# Side-chain replacements in a nanobody against Culicoides CSON006201

The site on the Culicoides protein CSON006201 poses a problem of mixed chemistry. Its largely helical surface places nonpolar side chains beside amides, histidines and charges of both signs, so a binder must cover the former while leaving the latter paired or solvated.

Target sequence: MVPSEIQLTSEQKKFITTSWLMIRPALMDHGVHIFVEFFERFPDNQQYFPKFQGVPISKINQFPAVRIHALNLISMFDKTISMFELEGGMEEIARIWEELGQSHKSRSLPKQSFLDIRQVILDYFARVMQLSETHKKSYGTLIDWVYEIFFDRQFS

Starting nanobody: QVQLQESGGGLVQAGGSLRLSCAASGSISSKSNMGWYRQAPGKEREFVATILGGGDTIYADSVKGRFTISRDNAKNTVYLQMNSLKPEDTAVYYCAVTLLSPPPRGRVYSYWGQGTQVTVSS

In silico complex, binder last:
Amino acid sequence: MVPSEIQLTSEQKKFITTSWLMIRPALMDHGVHIFVEFFERFPDNQQYFPKFQGVPISKINQFPAVRIHALNLISMFDKTISMFELEGGMEEIARIWEELGQSHKSRSLPKQSFLDIRQVILDYFARVMQLSETHKKSYGTLIDWVYEIFFDRQFS
Amino acid sequence: QVQLQESGGGLVQAGGSLRLSCAASGSISSKSNMGWYRQAPGKEREFVATILGGGDTIYADSVKGRFTISRDNAKNTVYLQMNSLKPEDTAVYYCAVTLLSPPPRGRVYSYWGQGTQVTVSS
């Protein structure tokens, strides 16, 4: 079944592409901050990451596995946003998120964990990029759209 | 810990120019992002321009080609040169700084100035 069309106007896509340039020079640092805030706010989620399960939050940024996961997370957004204005880009975004969902089929990470990190990601982006509520919602729409694709593959 | 003081606002006729300044007090790394935002009455705050720690600049489409952002790291000051001003540029302009400190002790902090009024008459 073809995923729903993303509910963003061209102006909203252009805003996301432009504002993302504030994040791009320091992807790793932003990814690590998101994971630290995620585990601070939703500590039960740390159990789903075996390589640093039980590591105190004050030391979590010292673990190479955290940096790997942080880079993977933030790079999926970077790759997605880089394709917004390309011809065929929306189809390629759908493809890479389908592949990501497939690769996560064997994991026990519950859907609630993705909803938890969504909240953290949006609050973080709004703070770092000083987003208005309308612009924060645009990022929310992007996440909901790629999550639809991802969950369809991961949980089916 | 970081205080931002905007200046340079005022009343100007359409087509005119203004230069805004924002002086930062406290410890600001040359690697911090510094930017300008604006808010017209009854509207949400909107992005205008940012200068990244590495010197790259980012502009909202509505101001590209008319506004230029720059910074003087020795003075901890960011500037916004506004040319070809239009009535729709009328707003309170806010300076903002984002500090990115490494974990675990560092946080991401955003600081705002008090704002300076820019009014463009037709």
């Amino acid at each position: 079944m073809v995923p729903s069309e993303i509910q963003l106007t061209s102006e909203q896509k252009k805003f996301i592409t432009t504002s993302w340039l504030m994040i791009r020079p320091a992807l790793m640092d932003h990814g690590v901050h998101i994971f630290v805030e995620f585990f601070e706010r939703f500590p039960d989620n740390q159990q789903y990451f075996p390589k640093f399960q039980g590591v105190p939050i004050s030391k979590i940024n010292q673990f190479p596995a955290v940096r790997i996961h942080a880079l993977n997370l933030i790079s999926m957004f970077d790759k997605t946003i880089s394709m917004f204005e390309l011809e065929g880009g929306m189809e390629e975004i759908a493809r890479i998120w389908e592949e990501l969902g497939q690769s996560h089929k064997s994991r026990s990470l519950p859907k609630q964990s993705f909803l938890d990190i969504r909240q953290v990601i949006l609050d973080y982006f709004a703070r770092v990029m000083q987003l208005s509520e309308t612009h924060k919602k645009s990022y929310g729409t992007l996440i909901d759209w790629v999550y639809e694709i991802f969950f369809d593959r991961q949980f089916s | 810990q970081v205080q931002l003081q905007e200046s340079g606002g005022g009343l100007v006729q359409a087509g005119g120019s203004l230069r805004l300044s924002c002086a930062a007090s406290g410890s600001i790394s040359s690697k911090s992002n510094m930017g300008w935002y604006r808010q017209a009455p009854g509207k949400e705050r909107e992005f205008v321009a940012t200068i990244l720690g590495g010197g790259d600049t980012i502009y909202a489409d509505s101001v590209k080609g008319r506004f230029t952002i720059s910074r003087d790291n020795a003075k901890n000051t960011v500037y916004l040169q506004m040319n070809s001003l239009k009535p729709e540029d009328t707003a309170v302009y806010y300076c903002a700084v984002t500090l990115l400190s490494p974990p675990p002790r560092g946080r991401v902090y955003s600081y705002w100035g008090q704002g300076t009024q820019v009014t463009v008459s037709s």

All structures and binding effects here are a model's predictions, plausible but unmeasured. Numbering is sequential along each chain and follows no antibody scheme. Target residues are always labelled as such, and all others belong to the binder.

## Isoleucine in place of Ala96

This variant is modeled with isoleucine in place of Ala96, which appears to impair binding severely. The alanine, at the base of the CDR3 loop, only grazes target Gln130. With isoleucine, no reliable complex emerges, suggesting too little room for a bulky, branched group.

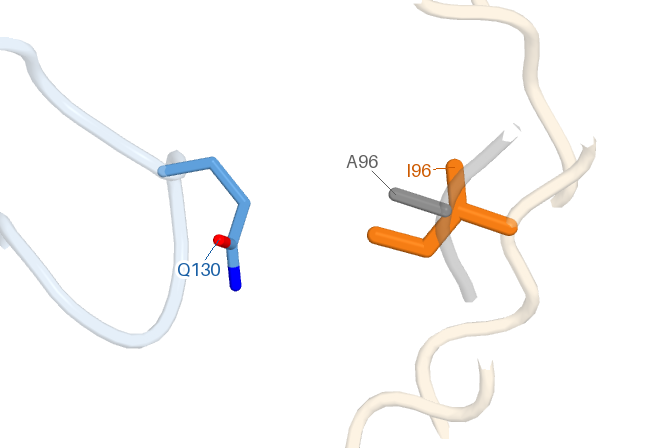
Isoleucine (orange) in place of Ala96 (gray), with target Gln130 (blue). Each close-up shows one of several predicted models, with close polar atoms joined by dashes; a bond that most other predictions lack is treated as absent in the text.

## Proline in place of Ser101

Carrying proline in place of Ser101, the binder is predicted to attach about as firmly as the parent. The CDR3 backbone keeps its hydrogen bond to target His33. The new ring also rests against that histidine, but Leu100 stops doing so, perhaps an even trade. The parent is retained.

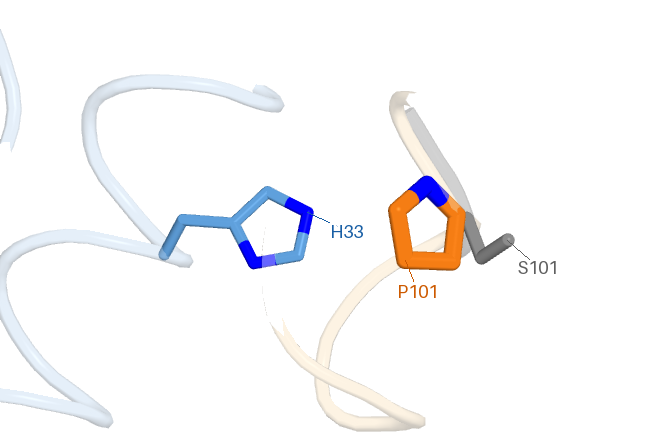
Proline in place of Ser101, with target His33.

## Threonine in place of Leu100

With threonine in place of Leu100, computed binding comes out far weaker than for the parent. This CDR3 leucine lies against target Asp29, His30 and His33. The shorter, more polar threonine probably cannot cover the same surface, and the variant finds no convincing placement.

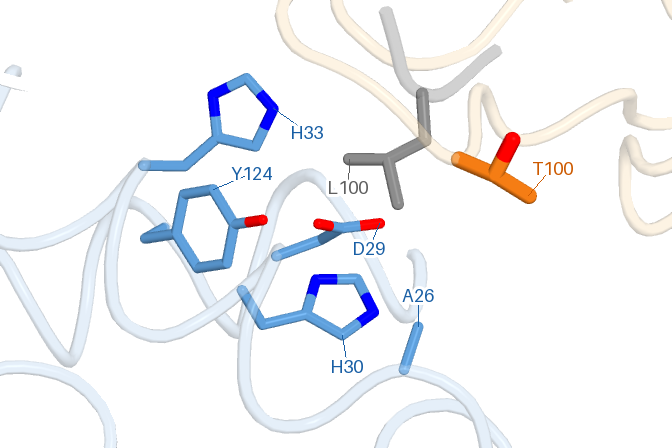
Threonine in place of Leu100, overlaid on the parent's pose, with target Asp29, His30 and His33.

## Leucine in place of Thr98

Given leucine in place of Thr98, affinity is expected to fall sharply. The CDR3 threonine touches target Val128 and hydrogen-bonds to its backbone and to target Gln130. Leucine both removes the hydroxyl and adds bulk, and with no dependable pose these effects cannot be separated here.

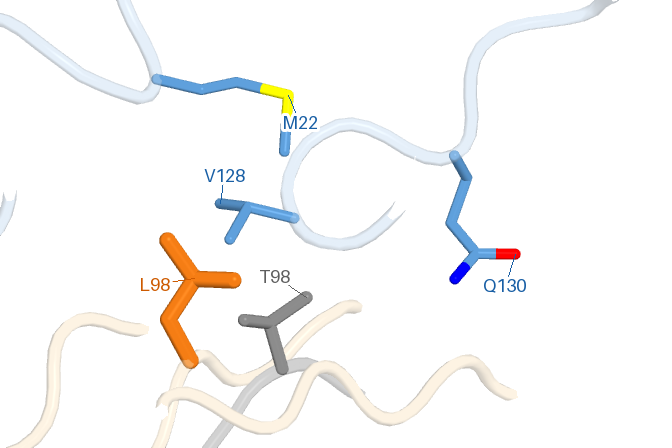
Leucine in place of Thr98, with target Met22, Val128 and Gln130.

## Valine in place of Ile58

With valine present in place of Ile58, modeled binding appears essentially unaffected. In CDR2, isoleucine meets target Leu21 and Met22, whereas valine meets target Thr18 and Leu21. Either branched hydrocarbon seems to suit this largely nonpolar helix face, and isoleucine stays.

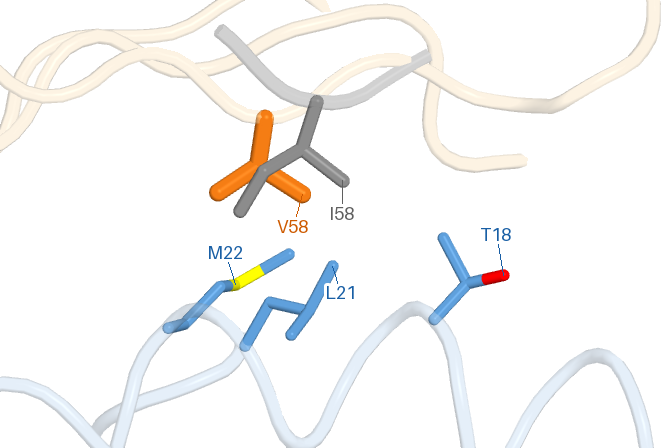
Valine in place of Ile58, with target Thr18, Leu21 and Met22.

## Glutamate in place of Leu99

Modeled here is glutamate in place of Leu99, and it appears to enhance binding. Neither residue makes steady contact with the target from this CDR3 position, and Leu100 loses its contact with target His30, so the contacts do not explain the gain. This variant becomes the parent.

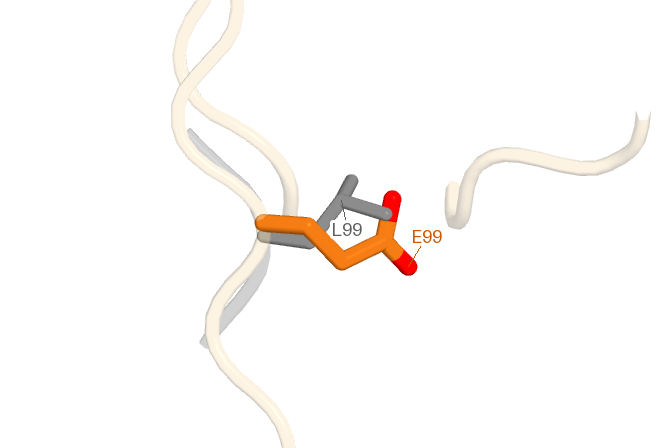
Glutamate in place of Leu99, with no target residue near enough to draw.

## Aspartate in place of Pro104

Carrying aspartate in place of Pro104, the binder is predicted to attach more firmly. The CDR3 proline merely brushes target Ser58 and Asn61, and aspartate brushes only the latter. Elsewhere, Ala96, Pro103 and Ser110 gain packing against target Gln130, Asp29 and Arg127, respectively, while Leu100 leaves target His33. Removing the rigid ring may let the loop settle differently. The replacement is carried forward.

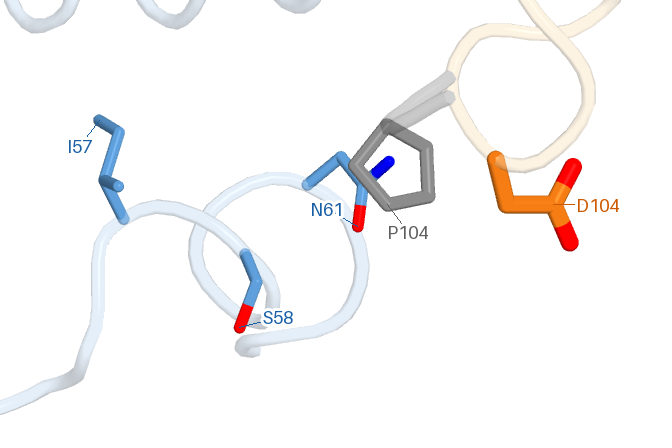
Aspartate in place of Pro104, with target Ile57, Ser58 and Asn61.

## Valine in place of Pro103

With valine in place of Pro103, predicted binding comes out much weaker than for the parent. The proline ring nestles against target Asp29, Val32 and His33. Valine preserves the backbone hydrogen bond to target Asn61 but packs against that residue instead. A new bond from the Gly106 backbone to target His33 apparently cannot make up for the ring's fit.

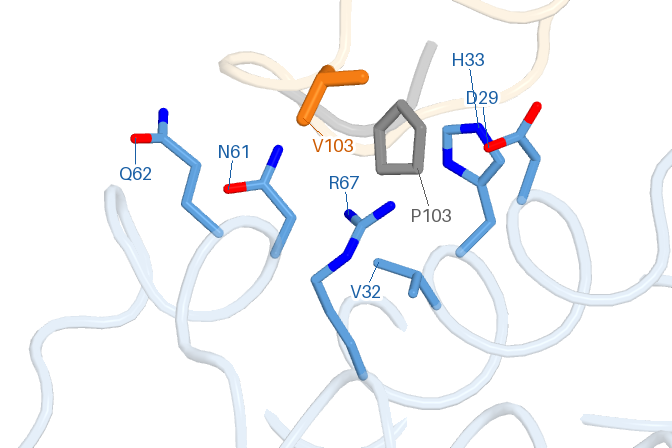
Valine in place of Pro103, with target Asp29, Val32, His33 and Asn61.

## Methionine in place of Thr98

Given methionine in place of Thr98, affinity is expected to stay about level. Methionine still touches target Val128 but forms neither of threonine's hydrogen bonds, and Leu100 regains target His30. Nonpolar contact may therefore substitute for the hydroxyl. The parent is unchanged.

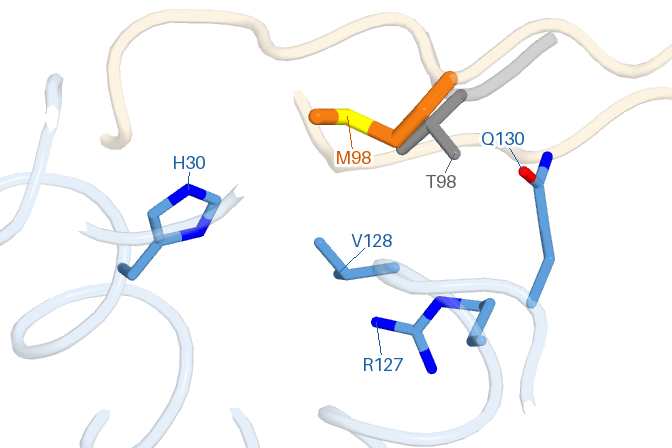
Methionine in place of Thr98, with target His30, Val128 and Gln130.

## Leucine in place of Thr98, alongside Glu99 and Asp104

With leucine in place of Thr98 in the current parent, modeled binding appears diminished. Like methionine, leucine keeps target Val128 and forfeits the hydrogen bonds. In addition, Leu52 parts from target Met22, and the Val97 backbone loses its bond to target Gln130. Leucine's forked end may be harder to accommodate than flexible methionine, making shape the likelier problem.

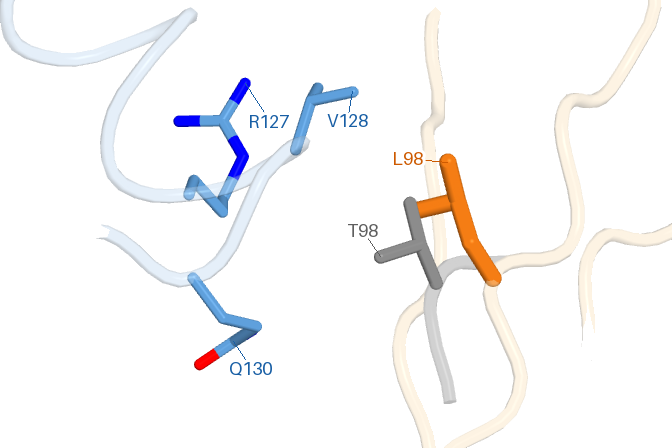
Leucine in place of Thr98, with target Arg127, Val128 and Gln130.

## Valine, proline and lysine in place of Thr98, Ser101 and Tyr111

This variant is modeled with valine in place of Thr98, proline in place of Ser101 and lysine in place of Tyr111, which together appear to enhance binding. Valine, shaped much like threonine, lies against target Val128 and Gln130. Proline keeps the backbone bond to target His33, and neither residue at position 111 steadily touches the target. Target Gln130 gains a hydrogen bond from Trp112 while losing those from Tyr37, Val97 and Thr98. No single replacement can be credited, and all three enter the parent.

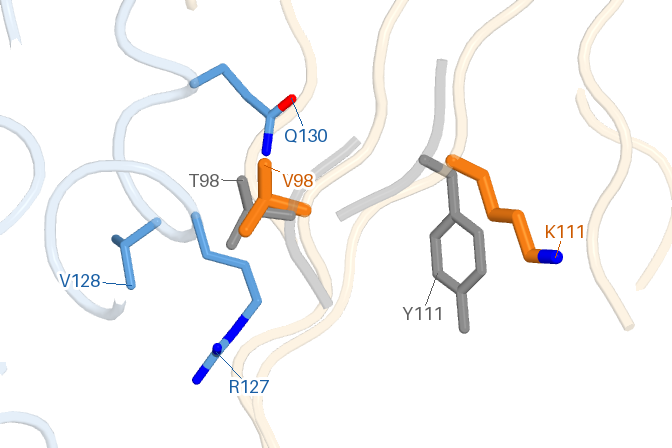
Valine in place of Thr98 and lysine in place of Tyr111, with target Arg127, Val128 and Gln130.

## Histidine in place of Pro102

Carrying histidine in place of Pro102, the binder is predicted to attach far less firmly. Proline only skims target Asp29 and His33, and histidine makes no lasting contact. So small a change hardly explains the loss; the ring may instead hold CDR3 in shape.

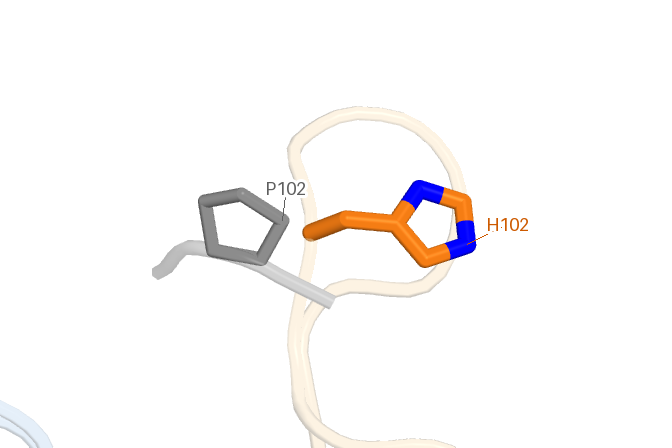
Histidine in place of Pro102, with the parent overlaid on the variant's pose and no target residue near enough to draw.

## Glutamate in place of Asp104

With glutamate in place of Asp104, computed binding comes out about equal to the parent's. Both acids only graze target Asn61, so their length probably matters little. Elsewhere, the binder's Asp61 loses its salt bridge to target Lys14. Aspartate is kept.

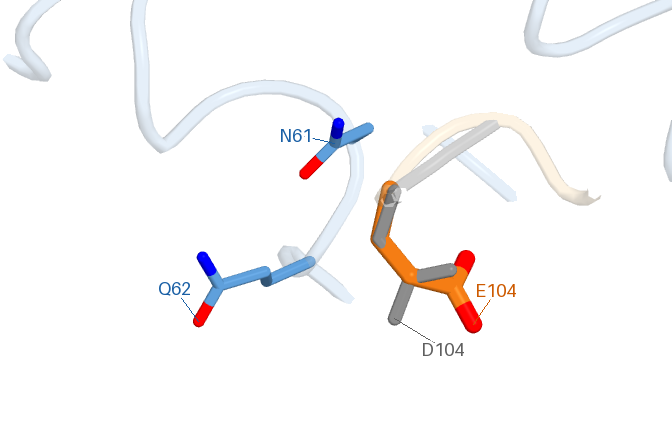
Glutamate in place of Asp104, with target Asn61 and Gln62.

## Alanine in place of Arg107

Given alanine in place of Arg107, affinity is expected to drop steeply. The CDR3 arginine forms a salt bridge with target Glu40, whereas alanine scarcely reaches target His33. The binder shifts, and Val98 loses contact with target Gln130, suggesting that the charge pair helps anchor the pose.

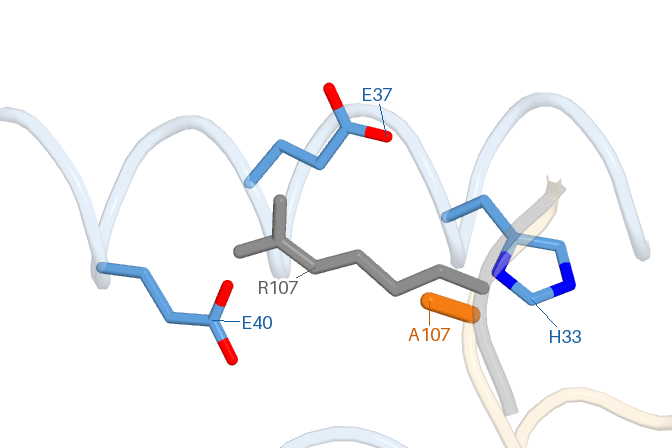
Alanine in place of Arg107, with target His33, Glu37 and Glu40.

## Glutamate, serine and leucine in place of Pro103, Arg107 and Ser110

With glutamate in place of Pro103, serine in place of Arg107 and leucine in place of Ser110, modeled binding appears greatly diminished. No credible pose remains. The replacements remove the ring lying against target Asp29, Val32 and His33, the charge paired with target Glu40, and a serine bonded to target Gln130. Their separate effects are unresolved.

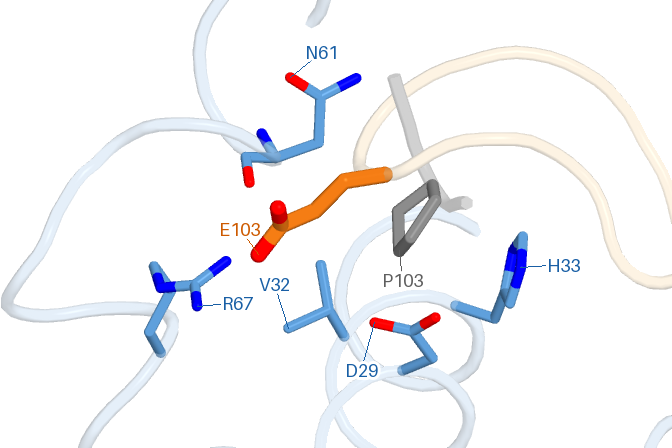
Glutamate in place of Pro103, overlaid on the parent's pose, with target Asp29, Val32, His33 and Asn61.

## Isoleucine in place of Val108

Modeled in this case is isoleucine in place of Val108, and it appears to leave binding about the same. Both CDR3 residues pack against target His33, Tyr124 and Val128 and bond through the backbone to target Arg127, so the extra carbon seems tolerated. Arg107 adds a salt bridge to target Glu37 without evident benefit. Valine stays.

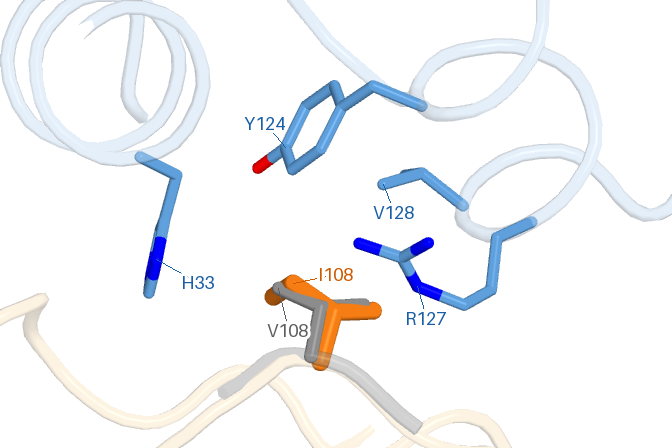
Isoleucine in place of Val108, with target His33, Tyr124, Arg127 and Val128.

## Isoleucine in place of Thr50

Carrying isoleucine in place of Thr50, the binder is predicted to attach much less firmly. This CDR2 threonine rests on target Met22. Although isoleucine generally pairs well with methionine, no reliable complex results, perhaps through crowding or loss of the hydroxyl.

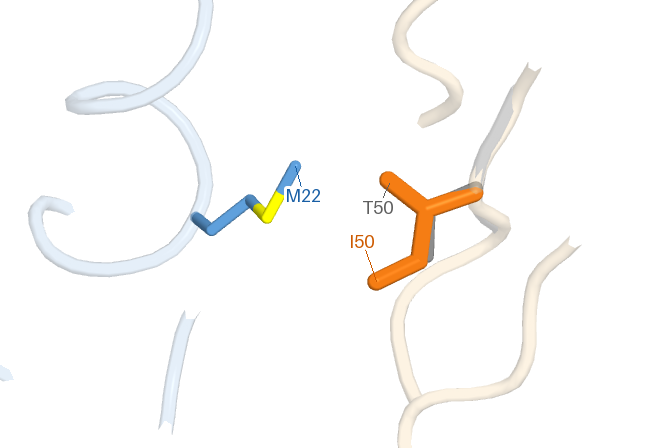
Isoleucine in place of Thr50, overlaid on the parent's pose, with target Met22.

## The resulting design

The best design carries Val98, Glu99, Pro101, Asp104 and Lys111. It is predicted to bind far better than the starting nanobody, through a confidently modeled interface.

Final sequence: QVQLQESGGGLVQAGGSLRLSCAASGSISSKSNMGWYRQAPGKEREFVATILGGGDTIYADSVKGRFTISRDNAKNTVYLQMNSLKPEDTAVYYCAVVELPPPDRGRVYSKWGQGTQVTVSS

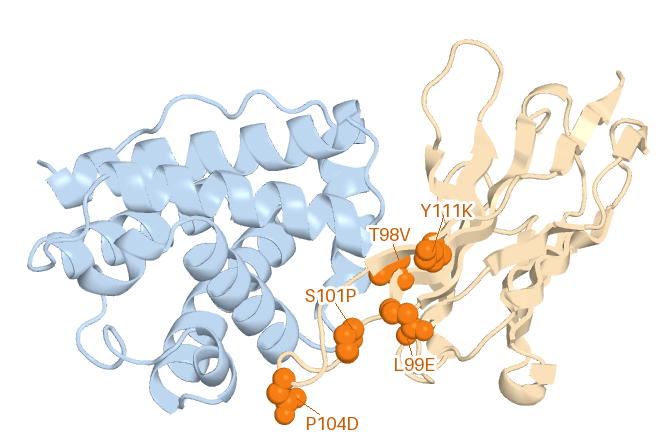
The final complex, with the target pale blue, the binder pale orange and the replaced side chains as orange spheres.

The predictions favor a CDR3 with proline at 103 against target Asp29, Val32 and His33, another proline at 102, and arginine at 107 opposite target Glu40. Valine or isoleucine at 108 covers target His33, Tyr124 and Val128. Beside target Val128, position 98 accepts threonine, methionine or, in the combination tested, valine. Acidic residues are favored at 99 and 104 despite making little or no contact.

Around this loop, Tyr37, Ser110 and Trp112 engage target Gln130, and Glu44 hydrogen-bonds to target Glu133 and Thr134. Phe47, Thr50, Leu52 and Ile58 give target Met22 a mostly nonpolar cover.

The predictions disfavor isoleucine at 50 or 96, leucine at 98, and the loss of Pro102, Pro103 or Arg107. Threonine at 100 is also disfavored, at least in the starting design. Against this target, side-chain shape appears to matter more than added hydrophobic bulk.